Designing a minibinder for an Actinomycetota response regulator

The surface this binder covers is a largely hydrophobic stretch of β-strand with helices on either side and acidic residues around its rim. It belongs to an Actinomycetota response regulator, a protein with a CheY-like receiver domain and a helix-turn-helix DNA-binding domain, of which only part is modelled here.

Target sequence: MVKVFLVDDHEVVRRGLIDLLGSDPELDVVGEAGSVSEALTRVPTAQPDVAVLDVRLPDGNGIELCRECCH

Starting binder, 76 residues: MSIPEKIFEIIKKVLEENGLDVEEIEIIPAPFEDAESEEEAEELIKEYAKQGFQLYLIRYKKDGKTYPIGELLVLQ

Computed backbone of the complex, before any changes:
């Protein structure tokens, strides 16, 4: 079971991702956030294996999330 | 099929459902920081893999131009 976290403020793409990711028995969507700041507060609890991020986040990008959550 | 590949196929399917041509979607490994050379970029990728993550860029090609769509971050 691979835990997936979504960071996306684009409603149509996010909903589609949740639906298709959730239909796969090997994947589990464990959380979502609309910004990097929100993701940083939730990722330590959700402990995802993979994060999918939209390019146009209001307050950062995937590199910034990586630096704050990874050791 | 590996887990990153499975997720890539799902992303492509969602984007296709939203009107993008799946043949024009690229998912490529990317350096996490600004690198001054290709050699420096590869060293950064290896260093971040030791720290437990990999980053992939999702891009779209249209009319000879490349547009960023998103990122996939694999945490190990």
């Amino acid at each position: 079971m691979v835990k997936v976290f979504l960071v996306d403020d684009h409603e149509v793409v996010r909903r589609g991702l949740i639906d298709l990711l959730g239909s796969d028995p090997e994947l589990d969507v464990v959380g979502e956030a609309g910004s990097v700041s929100e993701a940083l507060t939730r990722v330590p609890t959700a402990q995802p294996d993979v994060a999918v991020l939209d390019v146009r986040l209001p307050d950062g990008n995937g590199i910034e999330l990586c630096r704050e959550c990874c050791h | 099929m590996s887990i990153p590949e499975k997720i890539f196929e799902i992303i492509k399917k969602v984007l296709e459902e939203n009107g993008l041509d799946v043949e024009e979607i690229e998912i490529i490994p990317a350096p996490f920081e600004d690198a001054e050379s290709e050699e420096e970029a590869e060293e950064l990728i290896k260093e971040y893999a030791k720290q437990g993550f990999q980053l992939y860029l999702i891009r779209y090609k249209k009319d000879g131009k490349t547009y960023p769509i998103g990122e996939l971050l694999v945490l190990q």

At the start, the binder's third strand makes backbone hydrogen bonds with target Asp49, Ala51, Leu53 and Val55. Its first helix lays Ile7, Ile10, Ile11 and Val14 over a nonpolar patch that includes target Leu17, Leu20, Leu21, Val50 and Val52.

All structures and changes in binding here come from computation, not measurement. Each mutant is built on, and compared with, the best design so far, called the baseline. Substitutions are always in the binder.

1. Problem: Is the Leu75→Arg mutant predicted to bind more strongly or more weakly than the baseline? Solution: More strongly. Near the end of the third strand, leucine rests against target Pro48 and Asp49. Arginine keeps the backbone hydrogen bond to target Asp49, adds a salt bridge to it and hydrogen-bonds to the backbone of target Pro48. A positive side chain probably suits this acidic rim better, although the binder also shifts and alters other contacts. This mutant becomes the baseline.

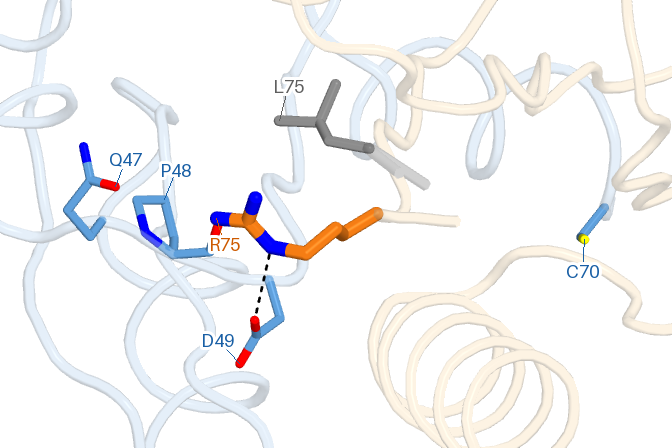
Leu75→Arg, with the old side chain in gray, the new one in orange, and target Gln47, Pro48, Asp49 and Cys70 in blue. Here and below, any dashes link polar atoms that lie close in one sampled model; the discussion ignores those that don't recur across predictions.

2. Problem: Which word fits the predicted binding of Phe53→Tyr + Gly70→Lys, stronger or weaker? Solution: Neither; it is about equal. Gly70, in the binder's third strand, hardly reaches the target, whereas lysine forms salt bridges with target Asp8 and Asp54. The binder moves, and its second-strand ring at position 53 trades target Asp49 for Cys70. Lost contacts, such as binder Ile3 with target Glu26, may offset the new bridges. The baseline stands.

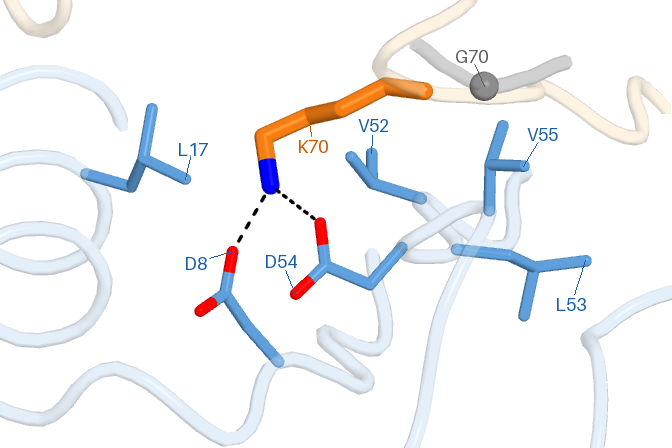
Gly70→Lys near target Asp8, Leu53 and Asp54, with the old binder laid onto the new pose.

3. Problem: What is the computed verdict on Lys13→Glu + Glu33→Asp + Tyr48→Phe? Solution: Neutral. Position 13, in the first helix, touches target Leu20 with either charge, and loop position 33 has no lasting contact either way. In the second helix, Phe48 retains target Val43 and adds target Pro48 and Ala51, with no evident net benefit. Nothing is carried forward.

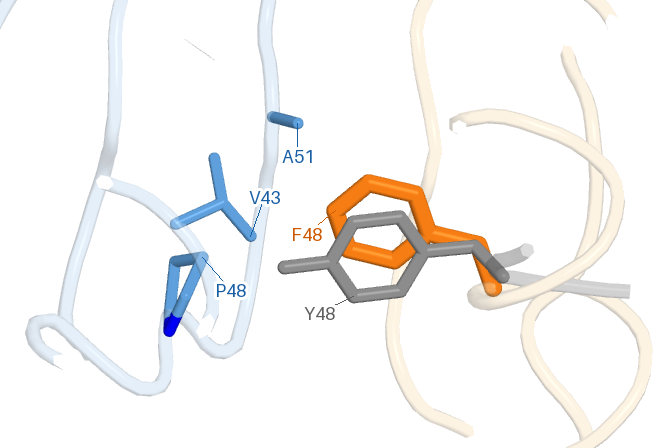
Tyr48→Phe beside target Val43, Pro48 and Ala51.

4. Problem: If the binder carries Lys6→Asn + Glu36→Trp, is binding expected to strengthen? Solution: No, it is expected to weaken. Lys6, in the first helix, forms salt bridges with target Asp24 and Glu26, while asparagine offers only a hydrogen bond to the former. Tryptophan brings a previously unengaged loop position against target Asp54 and Arg56. Either substitution could be responsible, and neither is kept.

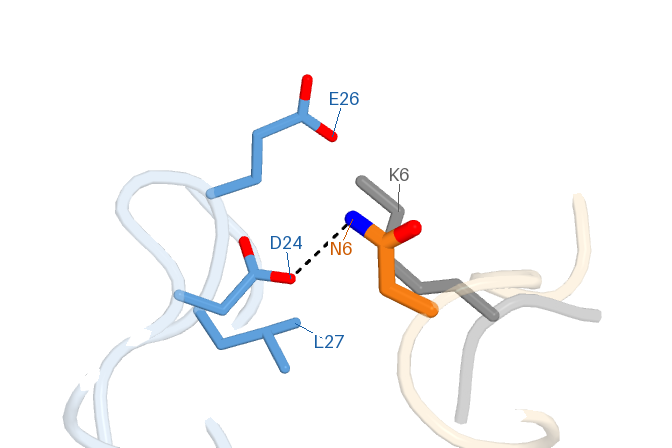
Lys6→Asn beside target Asp24, Glu26 and Leu27.

5. Problem: Is it true that Tyr48→Phe + Leu73→Phe leaves predicted binding unaffected? Solution: Yes, essentially. Binder Phe48 picks up target Ala51. Third-strand position 73 loses its side-chain contact with that same alanine but keeps the backbone bond and still touches target Leu53. This looks like an even exchange of nonpolar contacts, and the baseline stays.

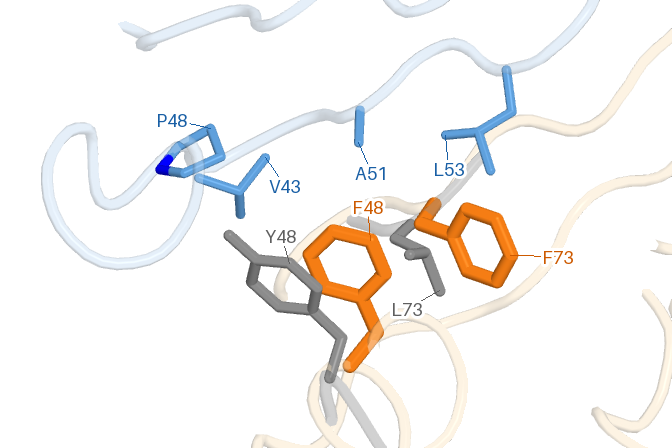
Leu73→Phe and Tyr48→Phe with target Val43, Pro48, Ala51 and Leu53.

6. Problem: Is Gly70→Lys + Glu71→His modelled as a stronger or weaker binder than the baseline? Solution: Stronger. Lysine again bridges to target Asp8 and Asp54. Histidine preserves the backbone bond to target Leu53, and its ring meets target Val55 and Ile63. The binder settles differently, bringing its Ile7, Ile11 and Leu44 against target Leu21, Leu17 and Ile63, respectively. Since Lys70 gives no net gain alongside Tyr53 in mutant 2, its partner seems to matter; histidine may suit these nonpolar neighbours better than glutamate. Both substitutions enter the baseline.

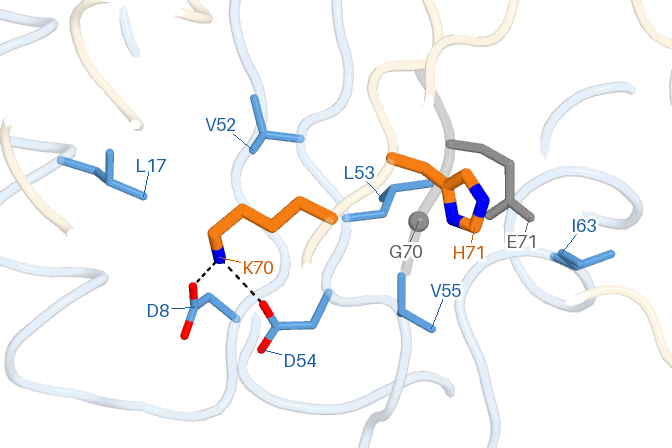
Glu71→His and Gly70→Lys among target Asp8, Leu53, Asp54, Val55 and Ile63.

7. Problem: Choose the word for the predicted binding of Gln51→Lys + Lys70→Pro: stronger or weaker? Solution: Weaker, by a wide margin. Second-helix position 51 touches target Cys70 either way. Proline gives up the bridges to target Asp8 and Asp54 and only grazes target Val55, while binder Ile7 loses its hydrophobic partners. The missing charge and proline's poor fit in a β-strand are likely causes. The baseline is retained.

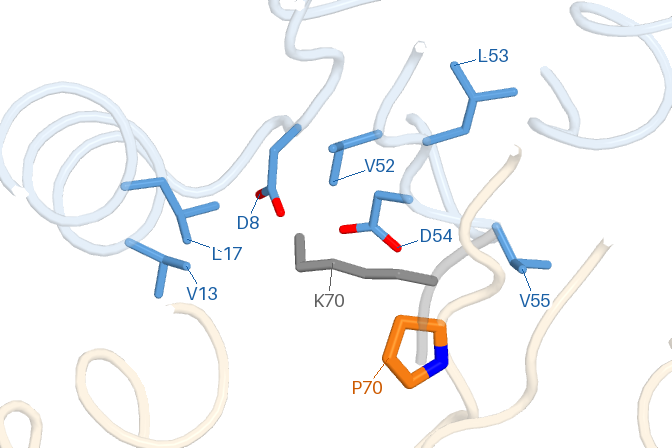
Lys70→Pro near target Asp8, Leu53, Asp54 and Val55.

8. Problem: What is the predicted verdict on Asp34→Glu? Solution: Neutral. This loop aspartate has no stable partner, whereas the longer glutamate reaches target Ile63 and forms a salt bridge with target Arg67. Binder Leu44 loses those same two residues, so one set of contacts may simply replace another. The substitution is not adopted.

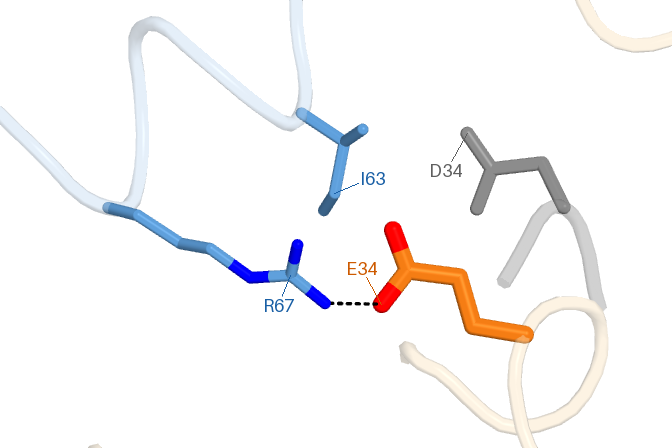
Asp34→Glu beside target Ile63 and Arg67, with the old binder laid onto the new pose.

9. Problem: Would Lys70→Gly + His71→Asn strengthen computed binding? Solution: No, it would weaken it. Glycine cannot bridge to target Asp8 and Asp54. Asparagine holds the backbone bond to target Leu53 but loses target Val55 and Ile63, and the binder shifts away from hydrophobic contacts gained in mutant 6. This suggests that the pair contributes more than backbone pairing, so the baseline keeps Lys70 and His71.

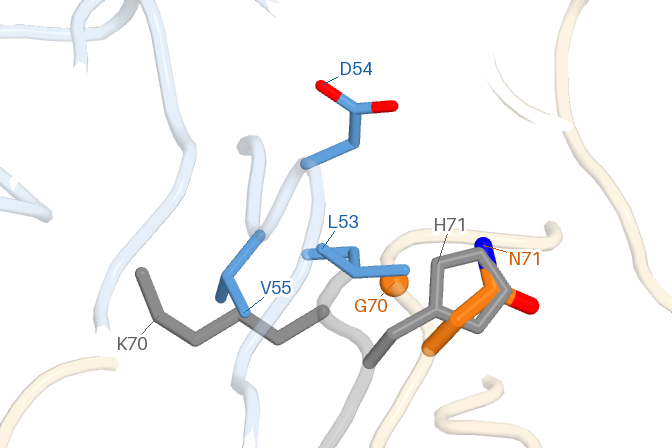
Lys70→Gly and His71→Asn along target Leu53, Asp54 and Val55, with the old binder laid onto the new pose.

10. Problem: Does Ile11→Val + Phe53→Tyr + Val74→Ile leave predicted binding unaffected? Solution: No, it drops. The three positions keep their respective partners, target Leu17, Cys70 and Val50, so their own contacts do not explain the result. Elsewhere, binder Ile7 loses target Leu21, and binder Leu44 loses target Ile63 and Arg67, which may reflect a poorer overall fit. The mutant is set aside.

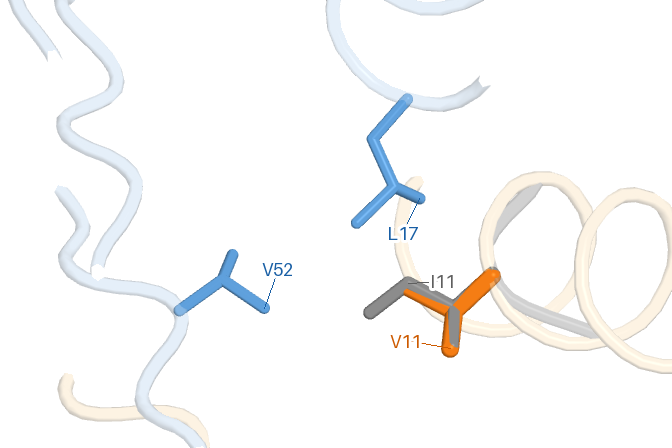
Ile11→Val beside target Leu17 and Val52.

11. Problem: Is Lys6→Asp + Asn18→Leu + Asp34→Val expected to bind more strongly or more weakly than the baseline? Solution: More weakly. Aspartate forfeits lysine's salt bridges to target Asp24 and Glu26, and neighbouring binder Ile7 loses target Leu27. The new hydrophobic side chains find little to cover: Leu18 only brushes target Val13, and Val34 has no lasting contact. Their separate effects are unknown, and none is kept.

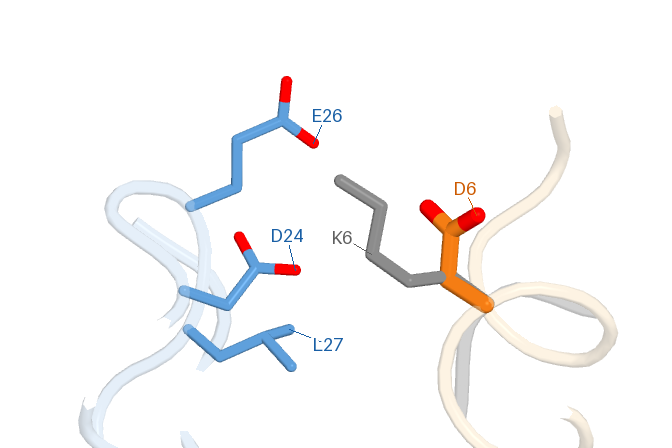
Lys6→Asp near target Asp24, Glu26 and Leu27.

12. Problem: Which word fits the predicted binding of Lys6→Glu + Asp34→Glu + Tyr48→Phe, stronger or weaker? Solution: Stronger, by a wide margin. Binder Glu34 now reaches target Asn61, and nearby binder Phe32 gains target Ile63 and Cys66. Phe48 covers target Cys66, Arg67 and Cys70 just as tyrosine does. Glu6 replaces salt bridges with a like charge near target Asp24 and Glu26, which does not explain a gain. Better seating of the loop is plausible, but Asp34→Glu alone is neutral in mutant 8, so the benefit appears to depend on its companions. All three enter the baseline.

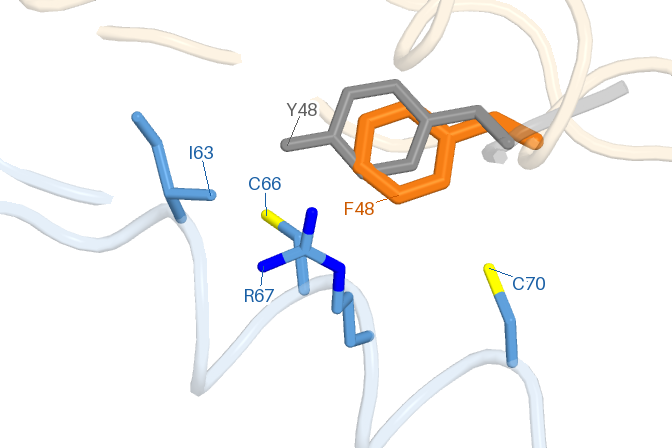
Tyr48→Phe with target Ile63, Cys66, Arg67 and Cys70.

13. Problem: What is the computed verdict on Lys13→Leu + Asn18→Ala + Phe53→Val? Solution: Strongly detrimental. Binder position 13 still touches target Leu20, position 18 remains marginal, and position 53 still meets target Cys70. However, binder Phe32, Leu44 and Glu47 lose target Cys66, Ile63 and Arg67, respectively. The large ring at position 53 may support that side of the interface, though this mutant does not isolate it. The baseline stands.

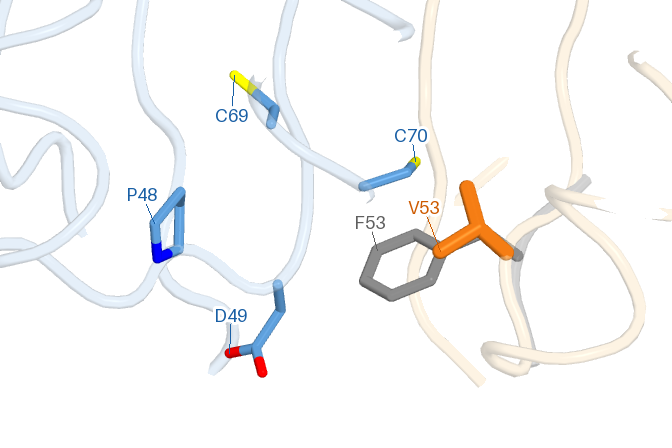
Phe53→Val near target Pro48, Asp49, Cys69 and Cys70.

14. Problem: If the binder carries Glu34→Asp, does predicted binding strengthen? Solution: No, it weakens greatly. With the same charge but one methylene fewer, aspartate loses target Asn61 and only skims target Ile63. Binder Phe32, Leu44 and Glu47 again lose contacts with the target's helix. Glutamate's reach apparently helps seat this region in the present baseline, even though the two acids are about equal in mutant 8. Glu34 stays.

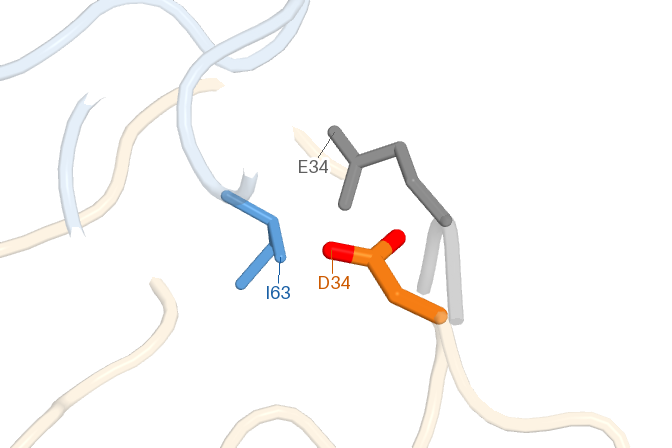
Glu34→Asp near target Ile63, with the old binder laid onto the new pose.

15. Problem: Is it true that Phe32→Met + Leu44→Asp leaves modelled binding unaffected? Solution: No, it drops sharply. Phenylalanine covers target Gly62, Ile63 and Cys66, whereas methionine finds no stable hold. Second-helix position 44 exchanges target Ile63 for a salt bridge with target Arg67, while binder Glu47 loses its own bridge to that arginine. New charge pairs seem a poor replacement for nonpolar cover on this helix. Neither substitution is kept.

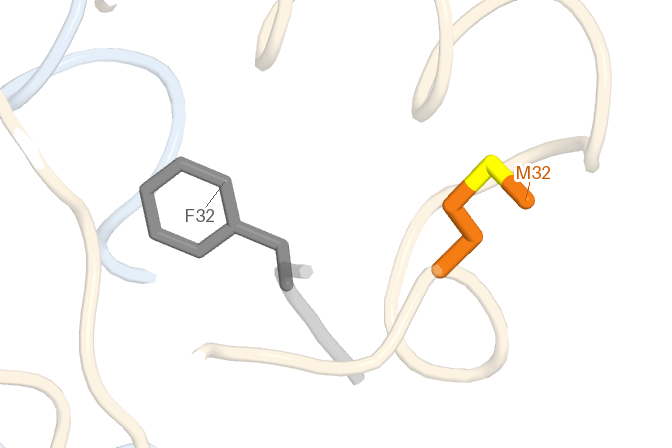
Phe32→Met, with the old binder laid onto the new pose and no target residue close enough to be drawn.

16. Problem: Is Glu47→Lys + Lys70→Trp + Leu73→Tyr predicted to be a stronger or weaker binder than the baseline? Solution: Far weaker. Reversing the charge at position 47 removes the bridge to target Arg67. Tryptophan hydrogen-bonds to target Asp8 and spreads over target Val13, Leu17 and Val52, among others, but cannot make lysine's salt bridges. Position 73 moves from target Cys66 to Leu53. The binder shifts and its first helix loses contacts, perhaps crowded out by tryptophan. The baseline is unchanged.

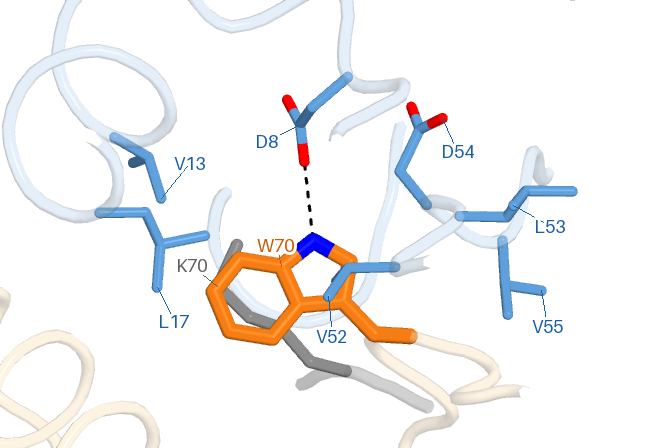
Lys70→Trp among target Asp8, Val13, Leu17, Val52 and Asp54.

17. Problem: Choose the word for the computed binding of Phe32→Leu + Leu57→Ser + Ile69→Leu: stronger or weaker? Solution: Weaker. Leucine at position 32, like methionine, fails to hold the ring's contacts. Serine loses a faint second-strand contact with target Val55, while Leu69 preserves the backbone bond to that valine. Loss of the ring is a likely cause, although serine might also loosen the binder's own fold. The mutant is not retained.

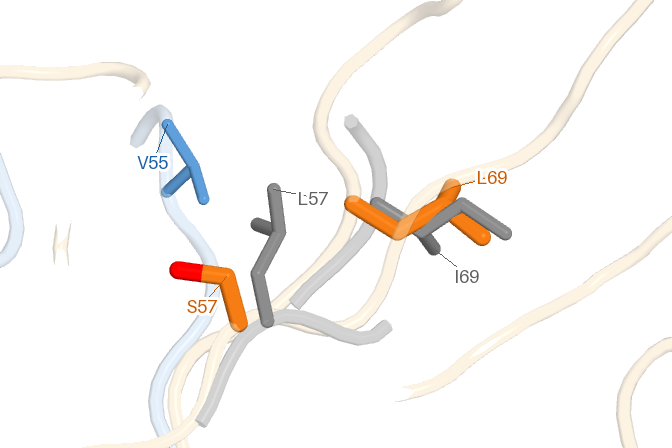
Ile69→Leu and Leu57→Ser beside target Val55.

The best design overall is mutant 12, predicted to bind far better than the start, with a confidently modelled interface. It carries Lys6→Glu + Asp34→Glu + Tyr48→Phe + Gly70→Lys + Glu71→His + Leu75→Arg.

Final sequence: MSIPEEIFEIIKKVLEENGLDVEEIEIIPAPFEEAESEEEAEELIKEFAKQGFQLYLIRYKKDGKTYPIKHLLVRQ

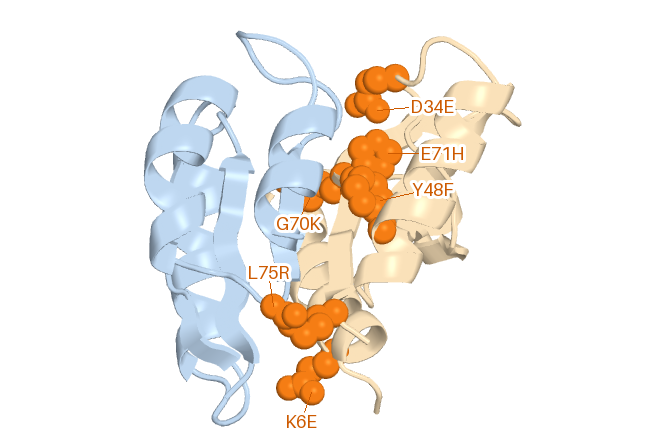
The whole final complex, with the target in pale blue, the binder in pale orange and the side chains that differ from the start as orange spheres.

The predictions favor a binder whose strand pairs with the target's through the backbone at binder positions 69, 71, 73 and 75. Along that strand they favor long, positive side chains facing the acids, with Arg75 at target Asp49 and Lys70 at target Asp8 and Asp54, accompanied by His71 against target Val55. On one flank, aliphatic binder residues at 7, 10, 11 and 14 cover the patch around target Leu17, Leu20 and Leu21. On the other, binder Phe32, Leu44, Phe48 and Phe53 cover the target helix from Ile63 to Cys70, while binder Glu47 pairs with target Arg67 and binder Glu34 reaches target Asn61.

The predictions argue against shortening Glu34 in the final design. Less certainly, because the substitutions come in groups, they disfavor glycine, proline or tryptophan at binder position 70, loss of the rings at 32 and 53, an acid at 44 and a positive charge at 47. They do not require every charge to be matched, since the best design tolerates Glu6 beside two target acids, and a new salt bridge does not reliably help when hydrophobic contacts are lost in exchange.